A phenylalanine on one of the target's helices sits at the heart of this site, touched by several antibody side chains. The target is the MTTase N-terminal domain of tRNA-2-methylthio-N(6)-dimethylallyladenosine synthase from Ehrlichia chaffeensis, and the binder is an antibody Fv. All structures and binding effects here come from computation, not measurement.

Target sequence: QGLYIKSYGCQMNVYDSLIMENIIKPLGFTVVNEPSEANIVILNTCHIREKASEKLYSELGKMRKIQETKDLTIVVAGCVAQAEGEQIFARAPFVDIVVGPQSIHTLPELIIKARR

Starting antibody: VH: QVQLVQSGAEVKKPGASVKVSCKASGYTFTLSAIHWVRQAPGQGLEWMGTIWVYSGETNYAQKFQGRVSMTRDTSTSTVYMELSSLRYEDTAVYYCARPGSNGDYFLRAALLVNLEYWGQGTLVTVSS VL: QSVLTQPASVSGSPGQSITISCTGTSSDVGYLDYVSWYQQHPGKAPKLMIYEDSKRSSGVSSRFSGSKSGNTASLTISGLQAEDEADYYCFSPLNRNTFVFGGGTKLTVL

Folding the sequences together gives this model.
Amino acid sequence: QGLYIKSYGCQMNVYDSLIMENIIKPLGFTVVNEPSEANIVILNTCHIREKASEKLYSELGKMRKIQETKDLTIVVAGCVAQAEGEQIFARAPFVDIVVGPQSIHTLPELIIKARR
Amino acid sequence: QVQLVQSGAEVKKPGASVKVSCKASGYTFTLSAIHWVRQAPGQGLEWMGTIWVYSGETNYAQKFQGRVSMTRDTSTSTVYMELSSLRYEDTAVYYCARPGSNGDYFLRAALLVNLEYWGQGTLVTVSS
Amino acid sequence: QSVLTQPASVSGSPGQSITISCTGTSSDVGYLDYVSWYQQHPGKAPKLMIYEDSKRSSGVSSRFSGSKSGNTASLTISGLQAEDEADYYCFSPLNRNTFVFGGGTKLTVL
Repeated sequence: QGLYIKSYGCQMNVYDSLIMENIIKPLGFTVVNEPSEANIVILNTCHIREKASEKLYSELGKMRKIQETKDLTIVVAGCVAQAEGEQIFARAPFVDIVVGPQSIHTLPELIIKARR
Repeated sequence: QVQLVQSGAEVKKPGASVKVSCKASGYTFTLSAIHWVRQAPGQGLEWMGTIWVYSGETNYAQKFQGRVSMTRDTSTSTVYMELSSLRYEDTAVYYCARPGSNGDYFLRAALLVNLEYWGQGTLVTVSS
Repeated sequence: QSVLTQPASVSGSPGQSITISCTGTSSDVGYLDYVSWYQQHPGKAPKLMIYEDSKRSSGVSSRFSGSKSGNTASLTISGLQAEDEADYYCFSPLNRNTFVFGGGTKLTVL
């Protein structure tokens, strides 16, 4: 079971990505370097600026194409997740989980529930 | 106040199509999904499908795949459900419904299941 | 036949407690989760009572409670009142993109 995390932006975002990696691995996932090898993709965004949102949705479009051909759980994390919240589901209905920085420790539970 | 107001009752012949409207107000129309649910006389509730308003993306119950089309018009804040090739067993009350908003909820599936807001229902009768 | 099985009817006397079950009955319904419960009086649209298995919707009496154990969700109504006489439906994800209602339970208050 592959885990792919792509991080965008600041140093805080890199720290959160390391935390997410460490708390998700015990669920039986191995970090992979390509989203096509993953069963979980996390797009971890730090920026709240409009350009960061456009890049997020562009990357989500790529993940959707992979999801159409394999079992893929799509997670949006970070500052954009906090700022936009459920609006991300409205724009990208194929996203399974949206989690802000203050809630990243709940990811193992959310992943188990989303994958049941 | 969130409000869903549906079009009026319809009488159709077998083989025809029907298009029911659901006009939304009291919230930002594009930020939600709308479900369509029907109920035949004396029967239970049956989920037909969902439309996400922003994208226009739809998911349909397999039973209706190929006969149902859900669309929206953001300029009038209205969603539509069209059911084609009508049969007598399609006689039912058709509801639109919208999930409620819960601030701390971060799972897609859980967001969609708490149908807090319902339209008044539209009776569609299929008869010769 | 719905993949969520509810008893067809349940009855109780005023003041009693009753429980309505909702059980996933098919391999296509994996793990029953995020169950919501609806009350429907004749001629009216359904009303959301319980969501996320156990959370009460705004304005719903504390006499209504929800729980889940394994692949069975339960709606419990304590202190039955005449106005509780209605049809009750559970609702749950079927898979990632689709949903299903239980077959419904008619509650009669004797």

Numbering is sequential along each chain. Antibody residues are marked heavy-chain or light-chain, and each mutant is built on and compared with the baseline, the best design so far.

## Mutant 1: light-chain 31

How does Y to H at light-chain position 31 stack up against the baseline on predicted binding? Roughly level. This CDR-L1 tyrosine packs against target R116. Histidine keeps that packing and adds a backbone hydrogen bond to R116, so a smaller ring seems to serve equally well. The baseline stays.

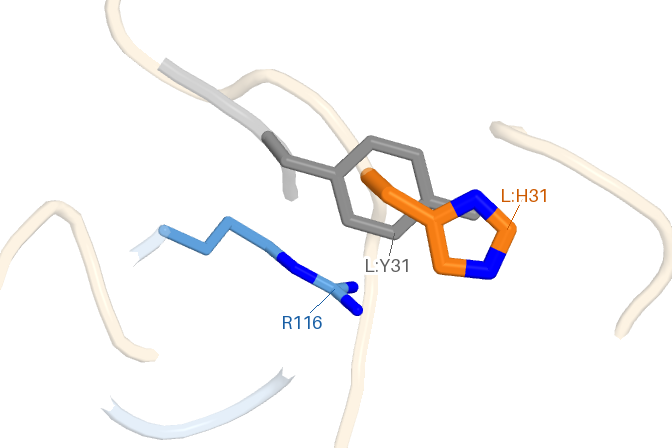
Y to H at light-chain position 31 beside target R116, with the old side chain gray, the new one orange and the target blue. These views use one predicted model apiece and draw its polar contacts as dashes; only those that persist from model to model count as bonds in the text.

## Mutant 2: light-chain 33

Is predicted binding lower or higher after D to P at light-chain position 33? Neither; it is essentially the same. The CDR-L1 aspartate forms a salt bridge with target R116, while proline makes no lasting contact. Elsewhere, heavy-chain S101 gains a hydrogen bond to target E86. Either that compensates or the salt bridge is worth little. Aspartate stays.

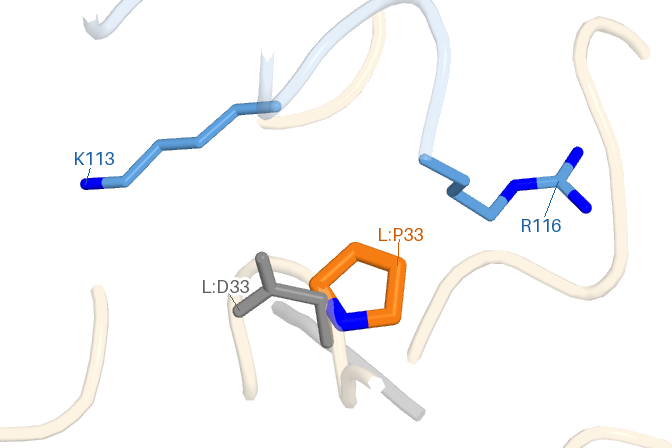
D to P at light-chain position 33, with target K113 and R116.

## Mutant 3: heavy-chain 108

Would you expect R to G at heavy-chain position 108 to destabilise the complex? Yes, the complex is predicted to be less stable. This CDR-H3 arginine lies against target F89, P93 and D96 and hydrogen-bonds to the P93 backbone. Glycine keeps only the backbone-to-backbone bond with D96. The long side chain probably matters because it offers both a greasy stem and a polar tip. The mutation is dropped.

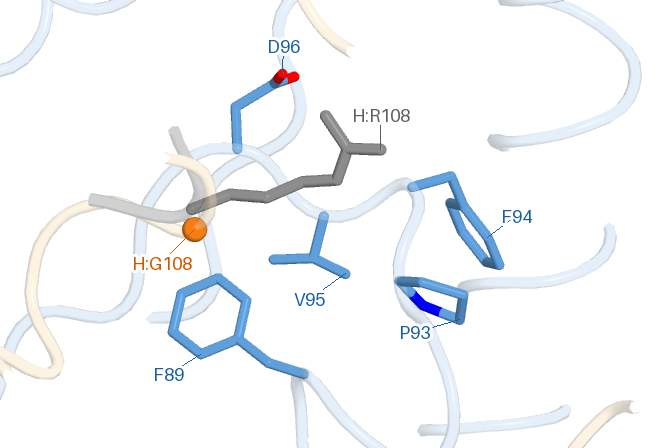
R to G at heavy-chain position 108, with target F89, P93 and D96.

## Mutant 4: light-chain 33

How does D to Y at light-chain position 33 compare with the baseline? Predicted binding is about level. The salt bridge to target R116 gives way to a ring packing on target K113 and R116, whose long stems suit an aromatic neighbour. With proline also tolerated, this position seems undemanding. The baseline is unchanged.

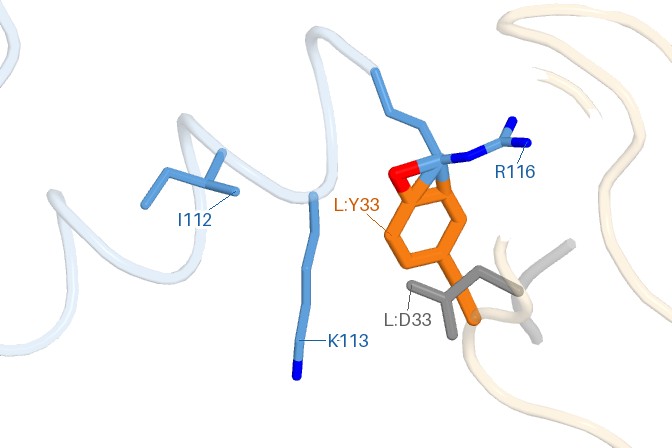
D to Y at light-chain position 33, with target I112, K113 and R116.

## Mutant 5: heavy-chain 105

Does predicted binding fall or rise after Y to P at heavy-chain position 105? It rises. The CDR-H3 tyrosine has no consistent contact, whereas proline packs on target V99, S103 and L110. Its neighbours engage too: heavy-chain N102 makes a backbone hydrogen bond to target E86, and heavy-chain D104 bonds to target S103 and the G100 backbone.

Heavy-chain E57 and L107 lose their packing on target P93 and L110, respectively. Proline restricts the backbone, and plausibly holds the loop in a shape that fits better overall. This mutant becomes the baseline.

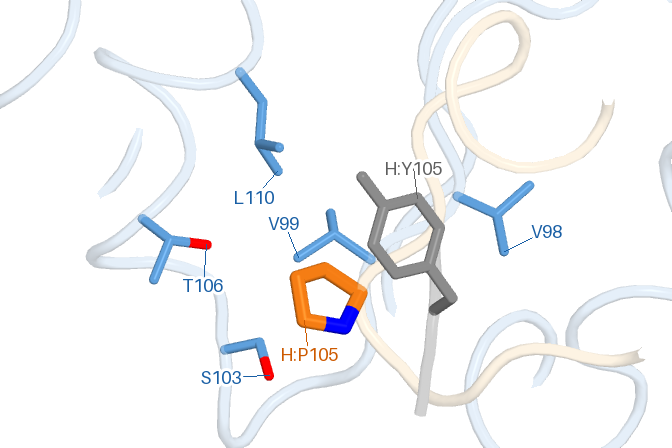
Y to P at heavy-chain position 105, with target V99, S103 and L110 and the old binder overlaid on the new pose.

## Mutant 6: light-chain 30

Should G to N at light-chain position 30 destabilise the complex? No, predicted stability stays about the same. The CDR-L1 glycine makes a backbone hydrogen bond to target R116, and asparagine holds no regular contact. That bond apparently contributes little. Glycine stays.

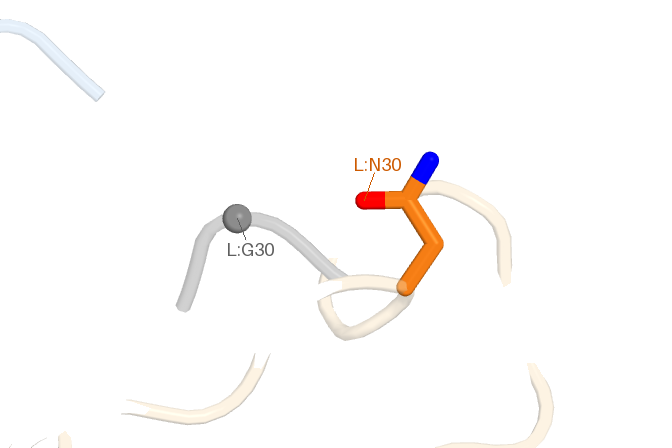
G to N at light-chain position 30, with the old binder overlaid on the new pose and no target residue near enough to draw.

## Mutant 7: heavy-chain 105

Where does P to V at heavy-chain position 105 stand against the baseline? Behind it in predicted binding. Valine gives up the packing on target V99, S103 and L110 and only grazes target E86. Heavy-chain D104 loses its hydrogen bonds and heavy-chain F106 leaves target G85, although the packing of heavy-chain E57 and L107 returns. Since valine is also small and nonpolar, proline's advantage probably lies in backbone shape. Proline stays.

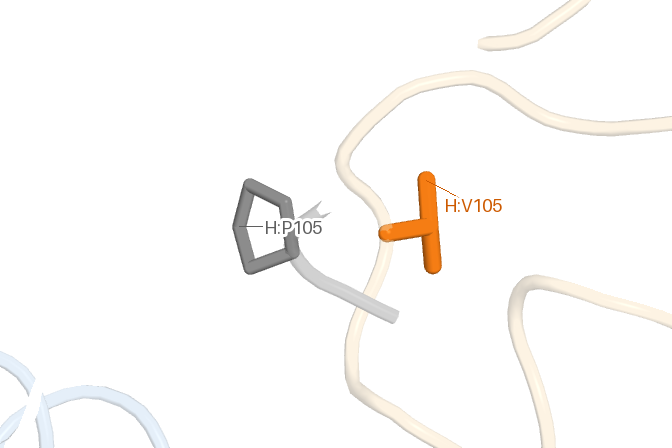
P to V at heavy-chain position 105, with the old binder overlaid on the new pose and no target residue near enough to draw.

## Mutant 8: heavy-chain 104

Is predicted binding lower or higher after D to T at heavy-chain position 104? Lower. The CDR-H3 aspartate hydrogen-bonds to target S103 and the G100 backbone, while threonine finds no stable partner. Its short, branched side chain probably cannot reach those groups and offers nothing in exchange. The mutation is dropped.

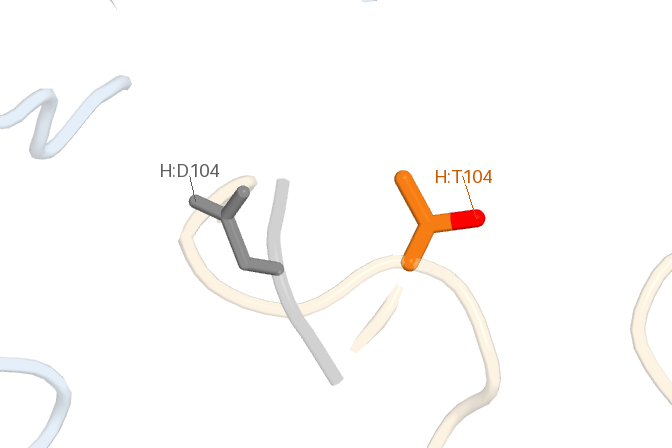
D to T at heavy-chain position 104, with the old binder overlaid on the new pose and no target residue near enough to draw.

## Mutant 9: light-chain 29

Would you expect V to H at light-chain position 29 to destabilise the complex? No, computed stability is essentially unchanged. Neither residue at this CDR-L1 position keeps contact with the target, so there is probably little to gain or lose. The baseline stays.

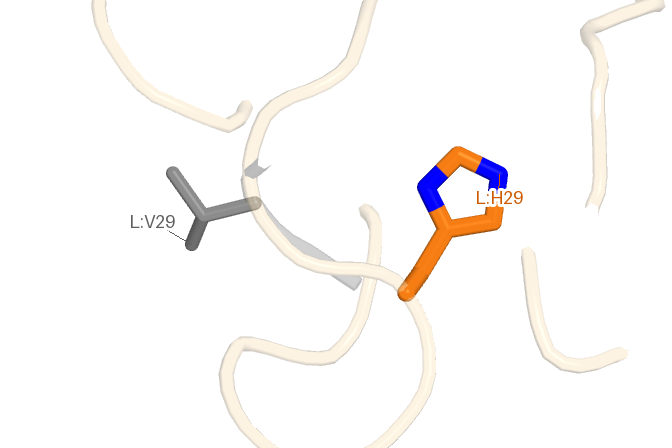
V to H at light-chain position 29, with the old binder overlaid on the new pose and no target residue near enough to draw.

## Mutant 10: heavy-chain 104

How does D to L at heavy-chain position 104 stack up against the baseline? Roughly level in predicted binding. Like threonine, leucine loses the hydrogen bonds to target G100 and S103, but it packs on target Q82 and V98 instead. This suggests that the position needs to engage the target, and that either polar or nonpolar contact will do. Aspartate is retained.

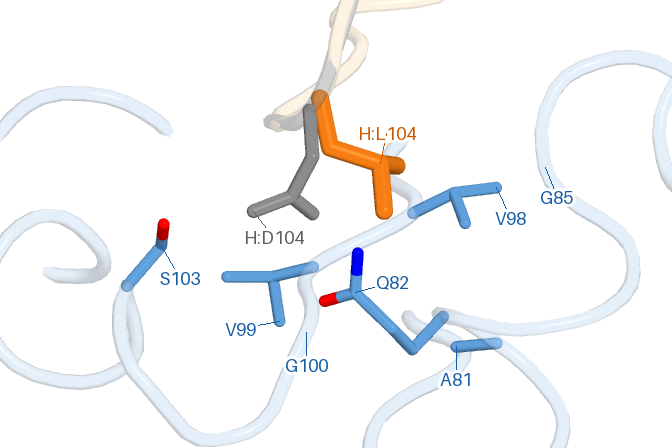
D to L at heavy-chain position 104, with target Q82, V98, G100 and S103.

## Mutant 11: heavy-chain 106

Is modelled binding weaker or stronger after F to W at heavy-chain position 106? Stronger. Both CDR-H3 rings pack on target G85, E86, F89 and V98, and both residues bond backbone to backbone with V98. Elsewhere, heavy-chain E57 regains target P93 and heavy-chain S101 hydrogen-bonds to target E86. The ring's packing partners are unchanged, so the larger indole may simply cover them more fully, helped by the room that glycine leaves. This mutant becomes the baseline.

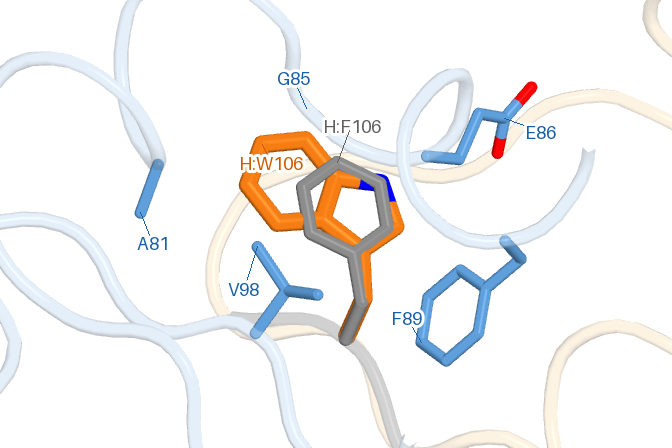
F to W at heavy-chain position 106, with target G85, E86, F89 and V98.

## Mutant 12: heavy-chain 108

Is R to K at heavy-chain position 108 likely to destabilise the complex? No, the complex is predicted to be more stable. Lysine keeps arginine's packing on target F89 and D96 and its hydrogen bonds to their neighbouring loop, at the backbones of P93 and D96. Its own contacts therefore do not explain the gain.

Nearby, light-chain R96 in CDR-L3 gains a salt bridge to target D71 and packs on target D96, while heavy-chain L107 loses target K113. The slimmer lysine may let the light-chain arginine settle in, while preserving the reach that glycine lacks. This mutant becomes the baseline.

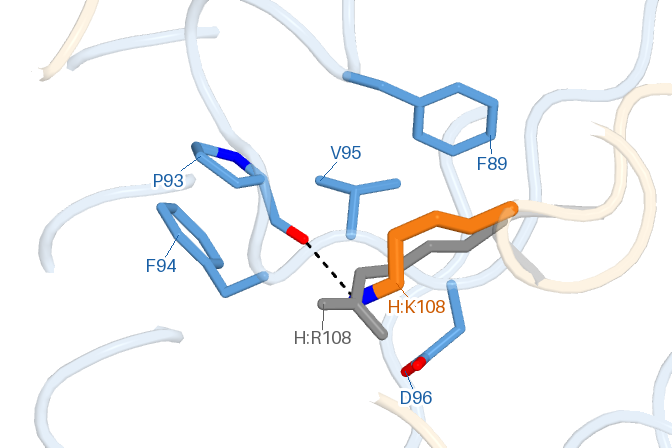
R to K at heavy-chain position 108, with target F89, P93 and D96.

## Mutant 13: heavy-chain 107

How does L to W at heavy-chain position 107 fare against the baseline? It falls far behind in predicted binding. The CDR-H3 leucine packs on target I97, in a strand, and A114, in a helix. Tryptophan keeps A114 but trades I97 for K113, and light-chain R96 loses its packing on target D96. The indole is probably too bulky to sit between strand and helix. Leucine stays.

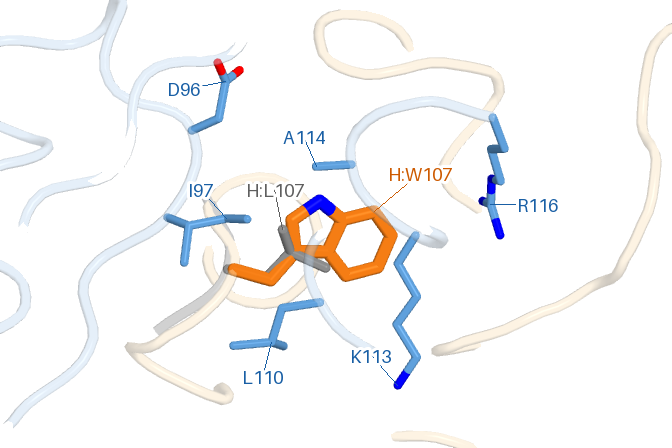
L to W at heavy-chain position 107, with target I97, L110, K113 and A114.

## Mutant 14: light-chain 31

Is predicted binding lower or higher after Y to N at light-chain position 31? Neither; it is much the same. Packing on target R116 is replaced by a backbone hydrogen bond to it. A ring seems unnecessary here, and the baseline stays.

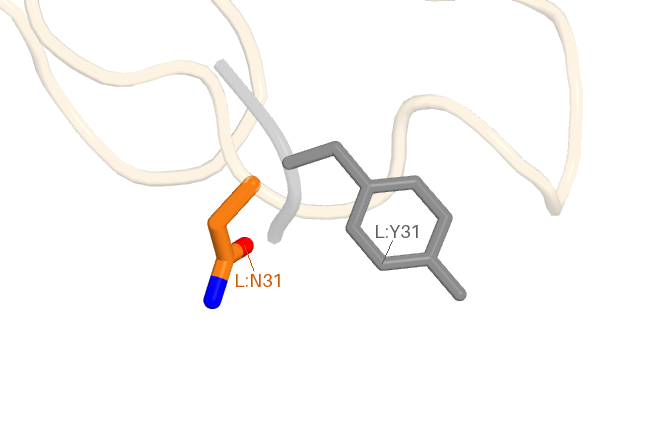
Y to N at light-chain position 31, with the old binder overlaid on the new pose and no target residue near enough to draw.

## Mutant 15: heavy-chain 107

Would you expect L to E at heavy-chain position 107 to destabilise the complex? Yes, computed stability drops. Glutamate leaves target I97 and A114 and rests on L110. Heavy-chain W106 gains packing on target Q82 but loses a hydrogen bond to E86. Light-chain D33 loses a salt bridge to target K113, and light-chain R96 its packing on target D96. A carboxylate likely suits this nonpolar patch poorly and, like tryptophan, fails to reach I97. The mutation is dropped.

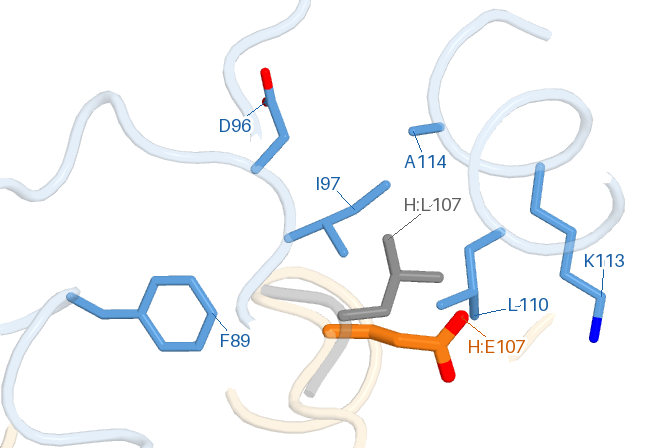
L to E at heavy-chain position 107, with target I97, L110, K113 and A114.

## The resulting design

The best design is mutant 12, carrying Y to P at position 105, F to W at position 106 and R to K at position 108, all in the heavy chain. It is predicted to bind far better than the starting antibody, with a confidently modelled interface.

Final sequence: VH: QVQLVQSGAEVKKPGASVKVSCKASGYTFTLSAIHWVRQAPGQGLEWMGTIWVYSGETNYAQKFQGRVSMTRDTSTSTVYMELSSLRYEDTAVYYCARPGSNGDPWLKAALLVNLEYWGQGTLVTVSS VL: QSVLTQPASVSGSPGQSITISCTGTSSDVGYLDYVSWYQQHPGKAPKLMIYEDSKRSSGVSSRFSGSKSGNTASLTISGLQAEDEADYYCFSPLNRNTFVFGGGTKLTVL

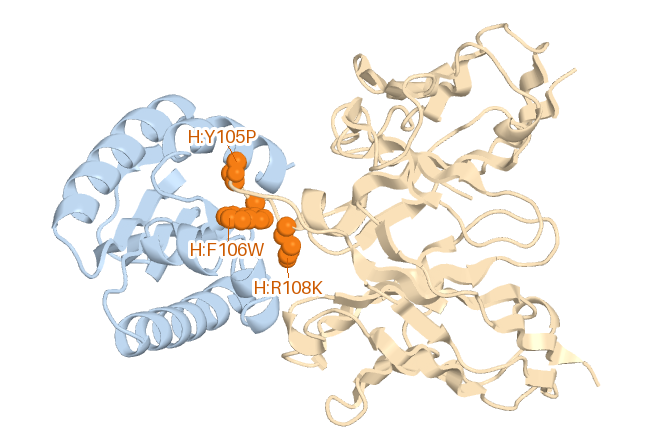
The whole final complex, with the target pale blue, the binder pale orange and the side chains that differ from the start as orange spheres.

## What this target wants

The predictions favor a CDR-H3 whose backbone pairs with target D96 and V98, with heavy-chain positions 104 to 108 carrying the interface. They favor aspartate for hydrogen bonding or leucine for packing at 104, proline to shape the loop at 105, and a large aromatic against target G85 and F89 at 106. Position 107 does best with a medium-sized aliphatic side chain on target I97 and A114, and 108 with a long, slim, positive one.

Heavy-chain W52, Y54 and E57 and light-chain R96 also contact the target, but their importance is untested. CDR-L1, near target R116, tolerates every substitution tried without a clear predicted gain. In the heavy chain, the predictions advise against threonine at 104, tyrosine or valine at 105, great bulk or negative charge at 107, and removing the side chain at 108.